User: A tyrosine on one helix of my target, a DUF3168 domain-containing protein from Pseudoalteromonas, meets several side chains of a nanobody. How do the two proteins fit together?

Target: MIELAIPSILSLVLDNVYHIKISEMNKDAALCWRIVTDKPNDVLSRYGQRVARVQISSVSSDPLQANSLSKELRYFLRNIRGAFNGVTINSISEKETIPDYSGDPDVHRKIIDFNFHYGEQP

Starting nanobody: QVQLQESGGGLVQAGGSLRLSCAVSGITSGNYDLYWYRQAPGKQRELVAIIFSEGRTNYADSAKGRFTISRDNTKNTVYLQMDNLKPEDTAVYYCNAYYNGEGYWGQGTQVTVSS

Folding the sequences together gives this model.
Amino acid sequence: MIELAIPSILSLVLDNVYHIKISEMNKDAALCWRIVTDKPNDVLSRYGQRVARVQISSVSSDPLQANSLSKELRYFLRNIRGAFNGVTINSISEKETIPDYSGDPDVHRKIIDFNFHYGEQP
Amino acid sequence: QVQLQESGGGLVQAGGSLRLSCAVSGITSGNYDLYWYRQAPGKQRELVAIIFSEGRTNYADSAKGRFTISRDNTKNTVYLQMDNLKPEDTAVYYCNAYYNGEGYWGQGTQVTVSS
Repeated sequence: MIELAIPSILSLVLDNVYHIKISEMNKDAALCWRIVTDKPNDVLSRYGQRVARVQISSVSSDPLQANSLSKELRYFLRNIRGAFNGVTINSISEKETIPDYSGDPDVHRKIIDFNFHYGEQP
Repeated sequence: QVQLQESGGGLVQAGGSLRLSCAVSGITSGNYDLYWYRQAPGKQRELVAIIFSEGRTNYADSAKGRFTISRDNTKNTVYLQMDNLKPEDTAVYYCNAYYNGEGYWGQGTQVTVSS
């Protein structure tokens, strides 16, 4: 299940990982993720290939830390390949940066959508 | 100029150990993240281990409990200690440094594990 693979991958970058929303404030930075879409690859679907669009937020009370975490995440995901929780990651591509419309002066978010190209193992 | 040089690969029997080294020049020790990747014939490249500039480490599932990544700041060298090797660990191992927004790759070192 891609939902099990995503946190396994993100935890390699930072242990503090949340699904959908951050449920607890803590002293350190956090990664927050949600699936926007998860569809068969239109060309490769008969080979069990899928594309999940995943929105990932790099979050901190320190804007320099949020930016630094986002840069590390982008480099890491660009290069990640292999099996995670029964899912084979073939590639991850950055799609777009999403503005943070919250306006909260005490919380800084770098929000980026990624396409996870993956196959599920039987 | 940033340069990475892997060494320590070779032939070893299953159950054996090897220590890979990645010597880094052109970057001050502690200013880069370092990744070990491997690629077996006919397979895609996969992550093995990470050591971040601040010293935190992480491992892919295939490496957990058997492999240890470490850094020697005085030699500006990152090590991958590989224990209890299996034939499935046979691959070319690459080190990769992330520094100042740029990624740098070594040429790779062959590890062959015979049964």

Advisor: That tyrosine is target Y75. Binder Y35 and Y98 rest against it, and binder N96 hydrogen-bonds to it. Nearby, CDR2 covers target S11 to V13, while the framework reaches target F76, N79 and I80. Numbering runs sequentially along each chain, with no antibody scheme. All structures and binding effects here are computed predictions, not laboratory measurements.

User: Call the best design so far the baseline. What happens with the binder mutations R56V, Y59F and N96H?

Advisor: In CDR2, R56 hydrogen-bonds to the backbone of target V13 and Y59 grazes target L12; in CDR3, N96 bonds to target Y75. The mutant ranks far worse. It has no reliable placement on the target, so new contacts are unknown. Disrupted hydrogen bonds are a plausible cause.

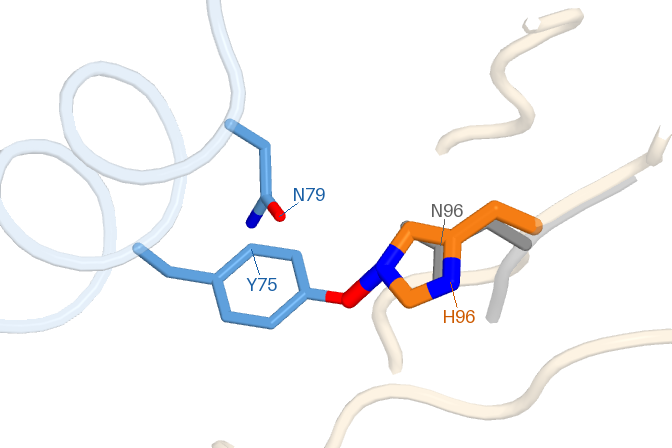
N96H beside target Y75 and N79, with the old side chain gray, the new one orange and target residues blue. Dashes in these pictures mark polar contacts in a single prediction; only those that persist from model to model count as bonds in the text.

User: What about Y35F, R56Y and Y98S?

Advisor: Y35 in CDR1 lies against target Y75 and F76, Y98 in CDR3 also meets Y75, and R56 holds the target backbone. This is a much poorer predicted binder, with no dependable pose. Serine may be too small to cover Y75, though its effect is not isolated.

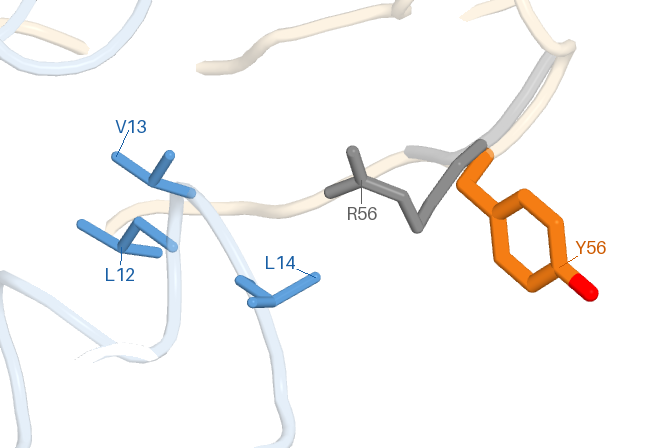
R56Y laid onto the baseline pose, near target L12, V13 and L14.

User: And A97M alone?

Advisor: A97, in CDR3, only brushes target Y75. The mutant ranks about the same, so alanine stays. Methionine makes equally little contact, suggesting that its extra bulk is not directed at the target.

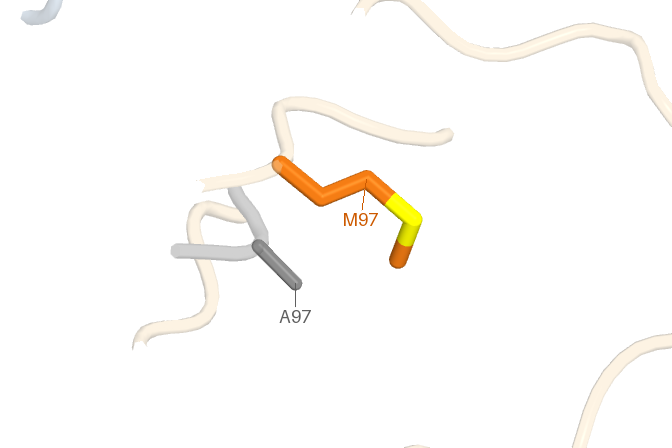
A97M, with no target residue close enough to draw.

User: How do N58D, A97V and Y98M fare?

Advisor: N58 in CDR2 hydrogen-bonds to the backbone of target S11 and L12 and leans on L12. A97 skims target Y75, and Y98 presses against it. The modelled interface deteriorates sharply, leaving no trustworthy pose. Aspartate lacks asparagine's hydrogen-bond donor, which could matter, as could losing the ring of Y98.

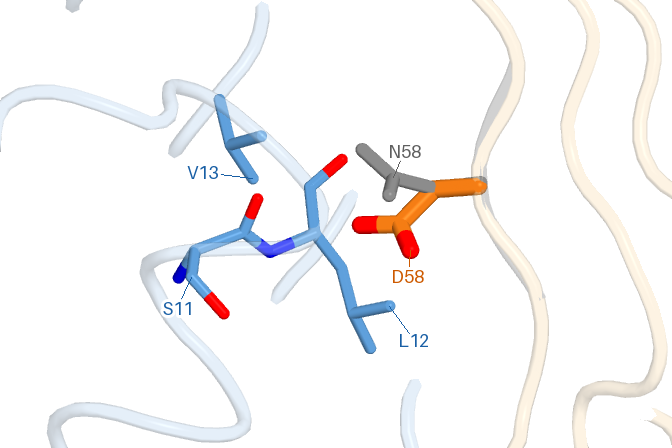
N58D superimposed on the baseline pose, with target S11, L12 and V13.

User: What do F52Y, Y59R and N96I do?

Advisor: F52 in CDR2 sits against target V13, Y59 hardly reaches target L12, and N96 bonds to target Y75. The combination ranks far worse and cannot be placed with confidence. Isoleucine's side chain cannot hydrogen-bond to Y75, which is one possible contribution.

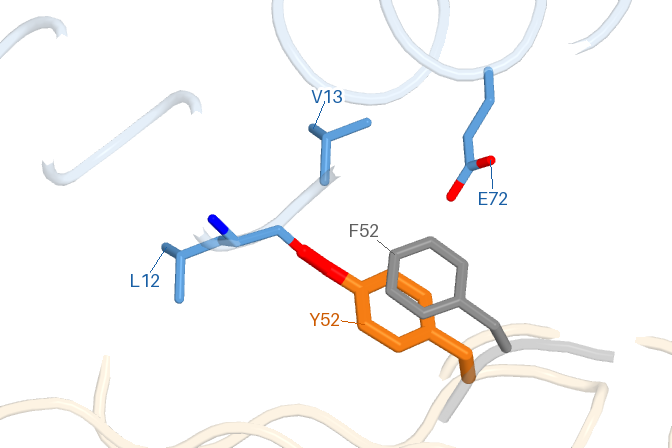
F52Y with target L12, V13 and E72.

User: Suppose the mutations are Y35R, Y98L and G103R.

Advisor: Both tyrosines contact target Y75, Y35 also meets target F76, and G103 in CDR3 just grazes Y75. The result is a far poorer predicted binder whose position is uncertain. Removing aromatic rings while adding charged side chains probably suits this aromatic patch badly.

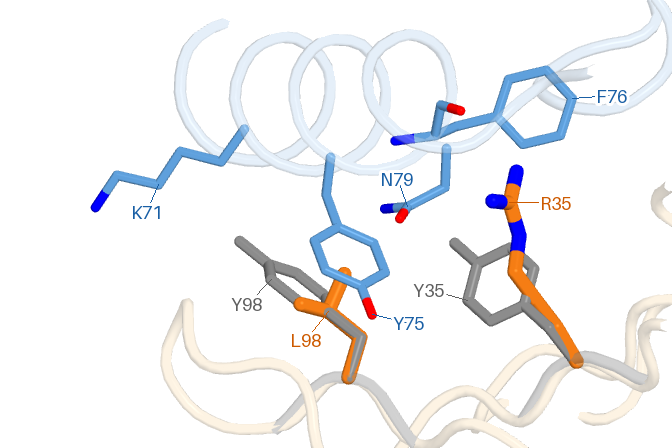
Y35R and Y98L laid onto the baseline pose, with target K71, Y75, F76 and N79.

User: What about D33T?

Advisor: D33 in CDR1 sits close to target E72, and both are negatively charged. This mutant ranks far better and becomes the baseline. T33 hydrogen-bonds to E72, so the likely explanation is that a neutral hydroxyl replaces repulsion with a favorable contact. Elsewhere, binder Y35 gains a hydrogen bond to E72, binder Q44 gains one to the backbone of target N90, and binder N96 settles against target Y75. Binder N58 loses its bond to target S11.

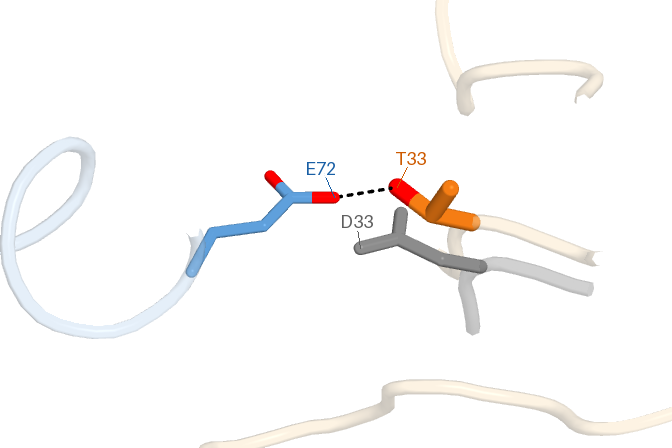
D33T next to target E72.

User: With T33 carried forward, what does N58I do?

Advisor: N58 still touches target L12 and hydrogen-bonds to its backbone. With isoleucine, the modelled interface deteriorates greatly. I58 keeps the packing but loses the bond. Binder Y35 also loses its hold on target E72 and Y75, and binder Q44 its bond to target N90. The asparagine amide may therefore help position the whole nanobody, which hydrophobic contact alone does not seem to do.

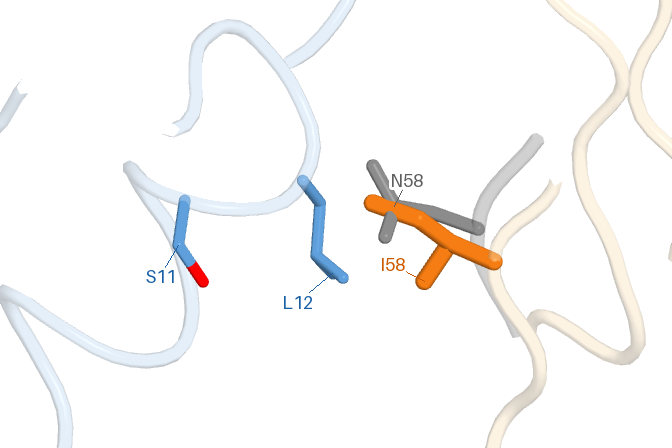
N58I beside target S11 and L12.

User: And I50E, N96M and Y104M?

Advisor: I50 in CDR2 nestles against target L12 and F76. N96 bonds to and rests on target Y75, which Y104 in CDR3 scarcely reaches. The mutant ranks far worse, without a reliable pose. A charge between leucine and phenylalanine is probably costly, but losing the N96 amide could also matter.

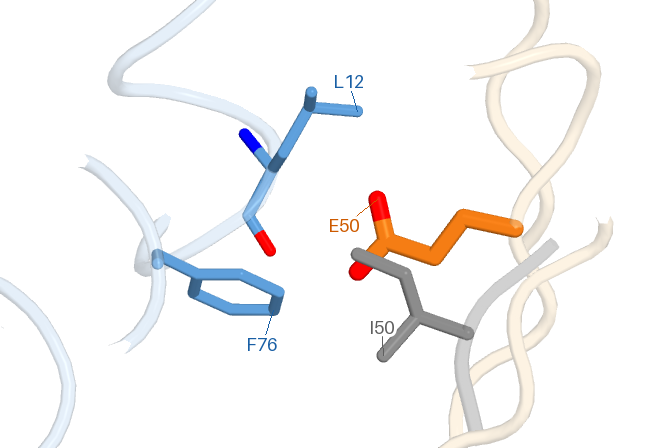
I50E with target L12 and F76.

User: How about R56K, N58V and Y98L?

Advisor: R56 and N58 bond to the target backbone at V13 and L12, respectively, and Y98 now lies against target E72 and Y75. This makes a much poorer predicted binder, with no clear docking position. Valine lacks the amide just as isoleucine does, so position 58 is a reasonable suspect, though not the only one.

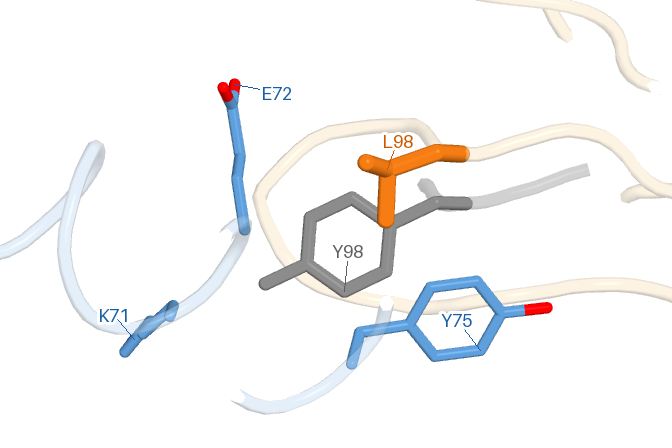
Y98L near target K71, E72 and Y75.

User: What comes of F52L, R56K and N96F?

Advisor: In this baseline, F52 touches target L12, V13 and E72, while R56 bonds to V13 and N96 to target Y75. The modelled interface deteriorates severely, and new contacts cannot be trusted. Every replacement of N96 so far accompanies a large drop, hinting that a small amide fits there, but each comes with other mutations.

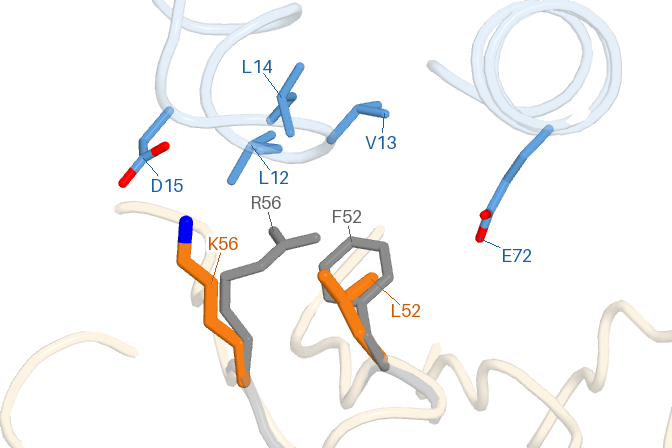
F52L and R56K overlaid on the baseline pose, with target L12, V13, L14, D15 and E72.

User: What does E102D do?

Advisor: E102 in CDR3 has no persistent contact with the target. The ranking is essentially unchanged, and the baseline stays. D102 finds no partner either, although binder T33 now packs against target E72. Shortening an acid outside the interface probably matters little.

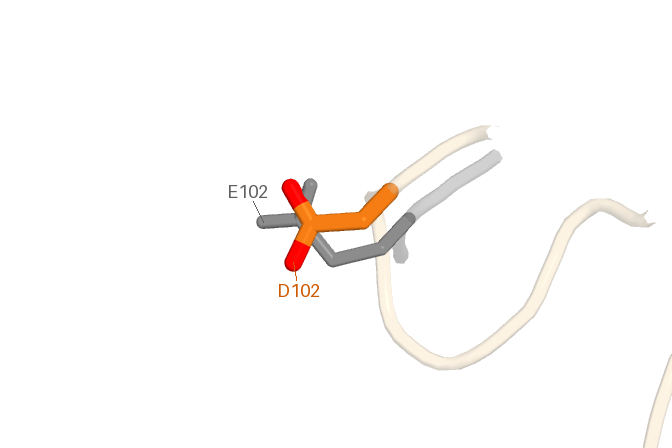
E102D, with no target residue within drawing range.

User: And E54D?

Advisor: E54 in CDR2 makes no lasting target contact. The mutant is about as good a predicted binder as the baseline and is not kept. D54 remains unengaged and retains the charge, which may explain the tie. Packing between binder T33 and target E72 appears here too, without evident benefit.

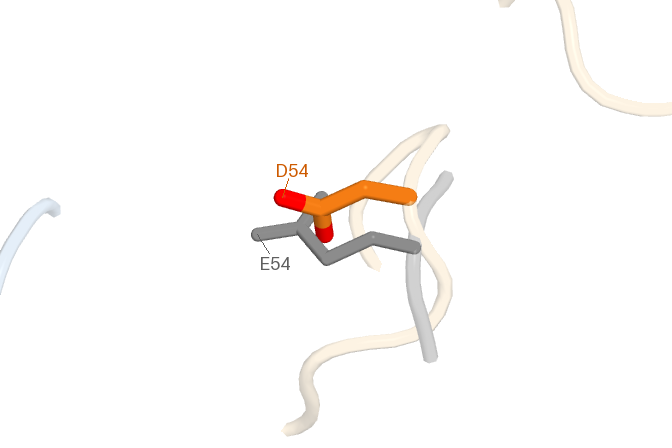
E54D, with no target residue near enough to show.

User: What happens with R56K, N58P and Y98L?

Advisor: R56 and N58 supply the bonds to the target backbone, and Y98 covers target E72 and Y75. This mutant ranks far worse, and its pose is unresolved. Proline removes the amide and may distort the binder's backbone. However, R56K and Y98L also accompany N58V, so neither mutant separates the causes.

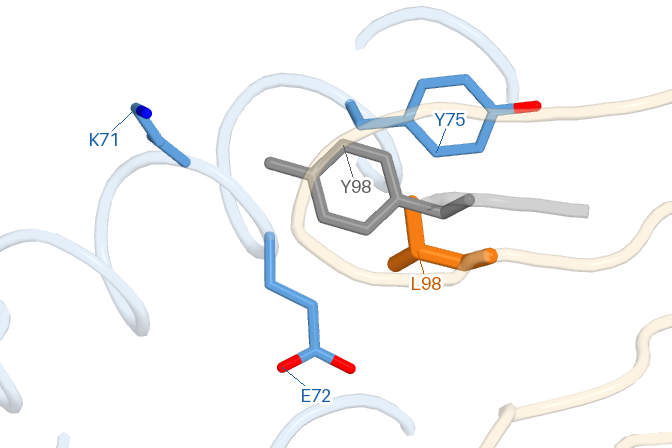
Y98L alongside target K71, E72 and Y75.

User: How do T33R, F52I and R56I compare?

Advisor: T33 bonds to target E72, F52 contacts target L12, V13 and E72, and R56 bonds to the V13 backbone. The mutant is a far poorer predicted binder. R33 does form a salt bridge with E72 and hydrogen bonds to the backbone of L12 and V13, and the framework gains contacts with target R81 and F84. But I52 only skims L12, I56 has no steady partner, binder Y35 lets go of target E72 and Y75, and binder N58 loses its backbone bond. The new contacts apparently cannot make up for those losses.

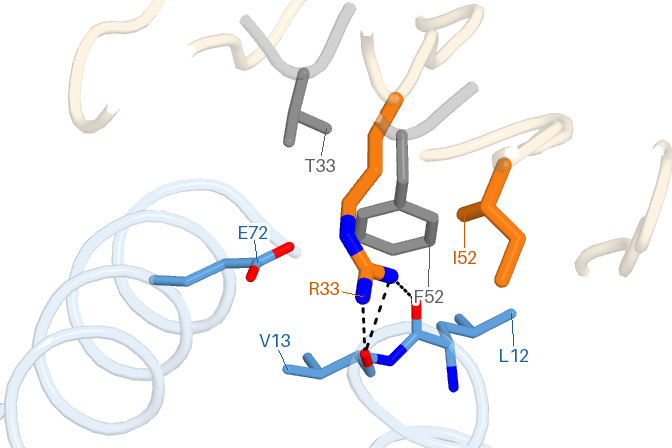
T33R and F52I with target L12, V13 and E72.

User: What about G30S, N100D and G101D?

Advisor: G30 in CDR1 and N100 and G101 in CDR3 all lack steady target contacts. The modelled interface improves, and all three mutations join the baseline. D101 lies against target K71 and forms a salt bridge with it, while S30 and D100 remain unengaged. Binder Y98 also reaches K71, and binder T33 packs against target E72. The new charge pair is the likeliest explanation, but no mutant tests G101D alone.

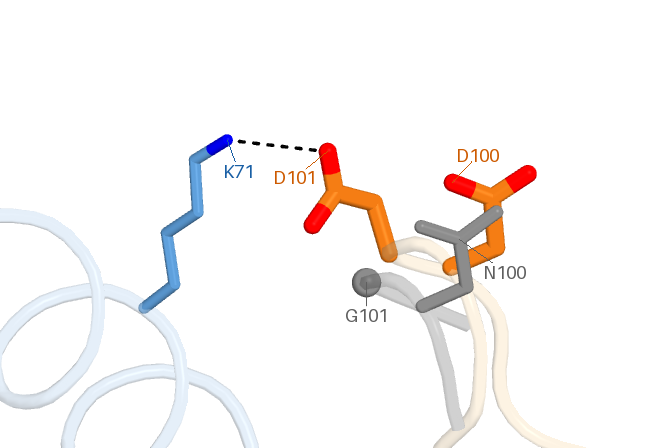
G101D and N100D with target K71.

User: Which design is best overall, and what does this target want?

Advisor: The best carries G30S, D33T, N100D and G101D. It ranks far better than the start and has a confidently predicted interface.

Final nanobody: QVQLQESGGGLVQAGGSLRLSCAVSGITSSNYTLYWYRQAPGKQRELVAIIFSEGRTNYADSAKGRFTISRDNTKNTVYLQMDNLKPEDTAVYYCNAYYDDEGYWGQGTQVTVSS

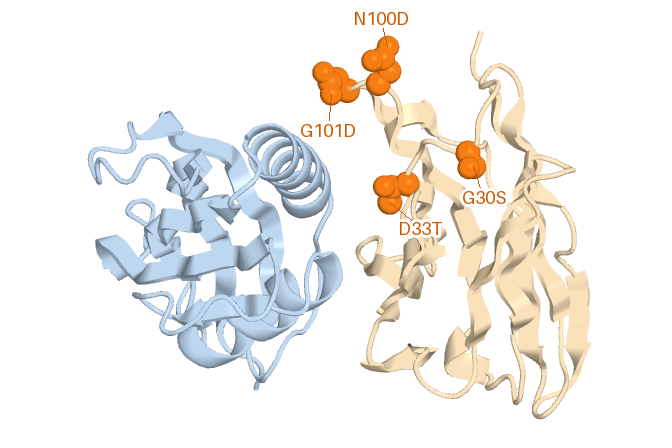
The whole final complex, with the target pale blue, the binder pale orange and side chains that differ from the start as orange spheres.

The predictions favor a binder that complements the neighboring charges on the target helix. The clearest evidence is for a small, neutral hydrogen-bonding side chain at binder position 33, facing target E72. An acid at binder position 101, facing target K71, also appears useful.

Around target Y75, the favored design keeps aromatic Y35 and Y98 and the amide of N96. Its hydrophobic L47, I50 and F52 cover target L12, V13, F76 and I80, and its Y37, Q44 and R45 meet target N79 and R81. Binder R56 and N58 supply hydrogen bonds to the target backbone. Of these retained residues, only N58 is tested alone, so the other preferences are less certain.

The predictions argue against an acid beside target E72 and a purely hydrophobic replacement for binder N58. More tentatively, they disfavor putting charge into the hydrophobic patch or giving up the aromatic rings around target Y75. Every mutant that changes several contacting residues together ranks far worse, so they favor preserving that core while matching the charges at its edge.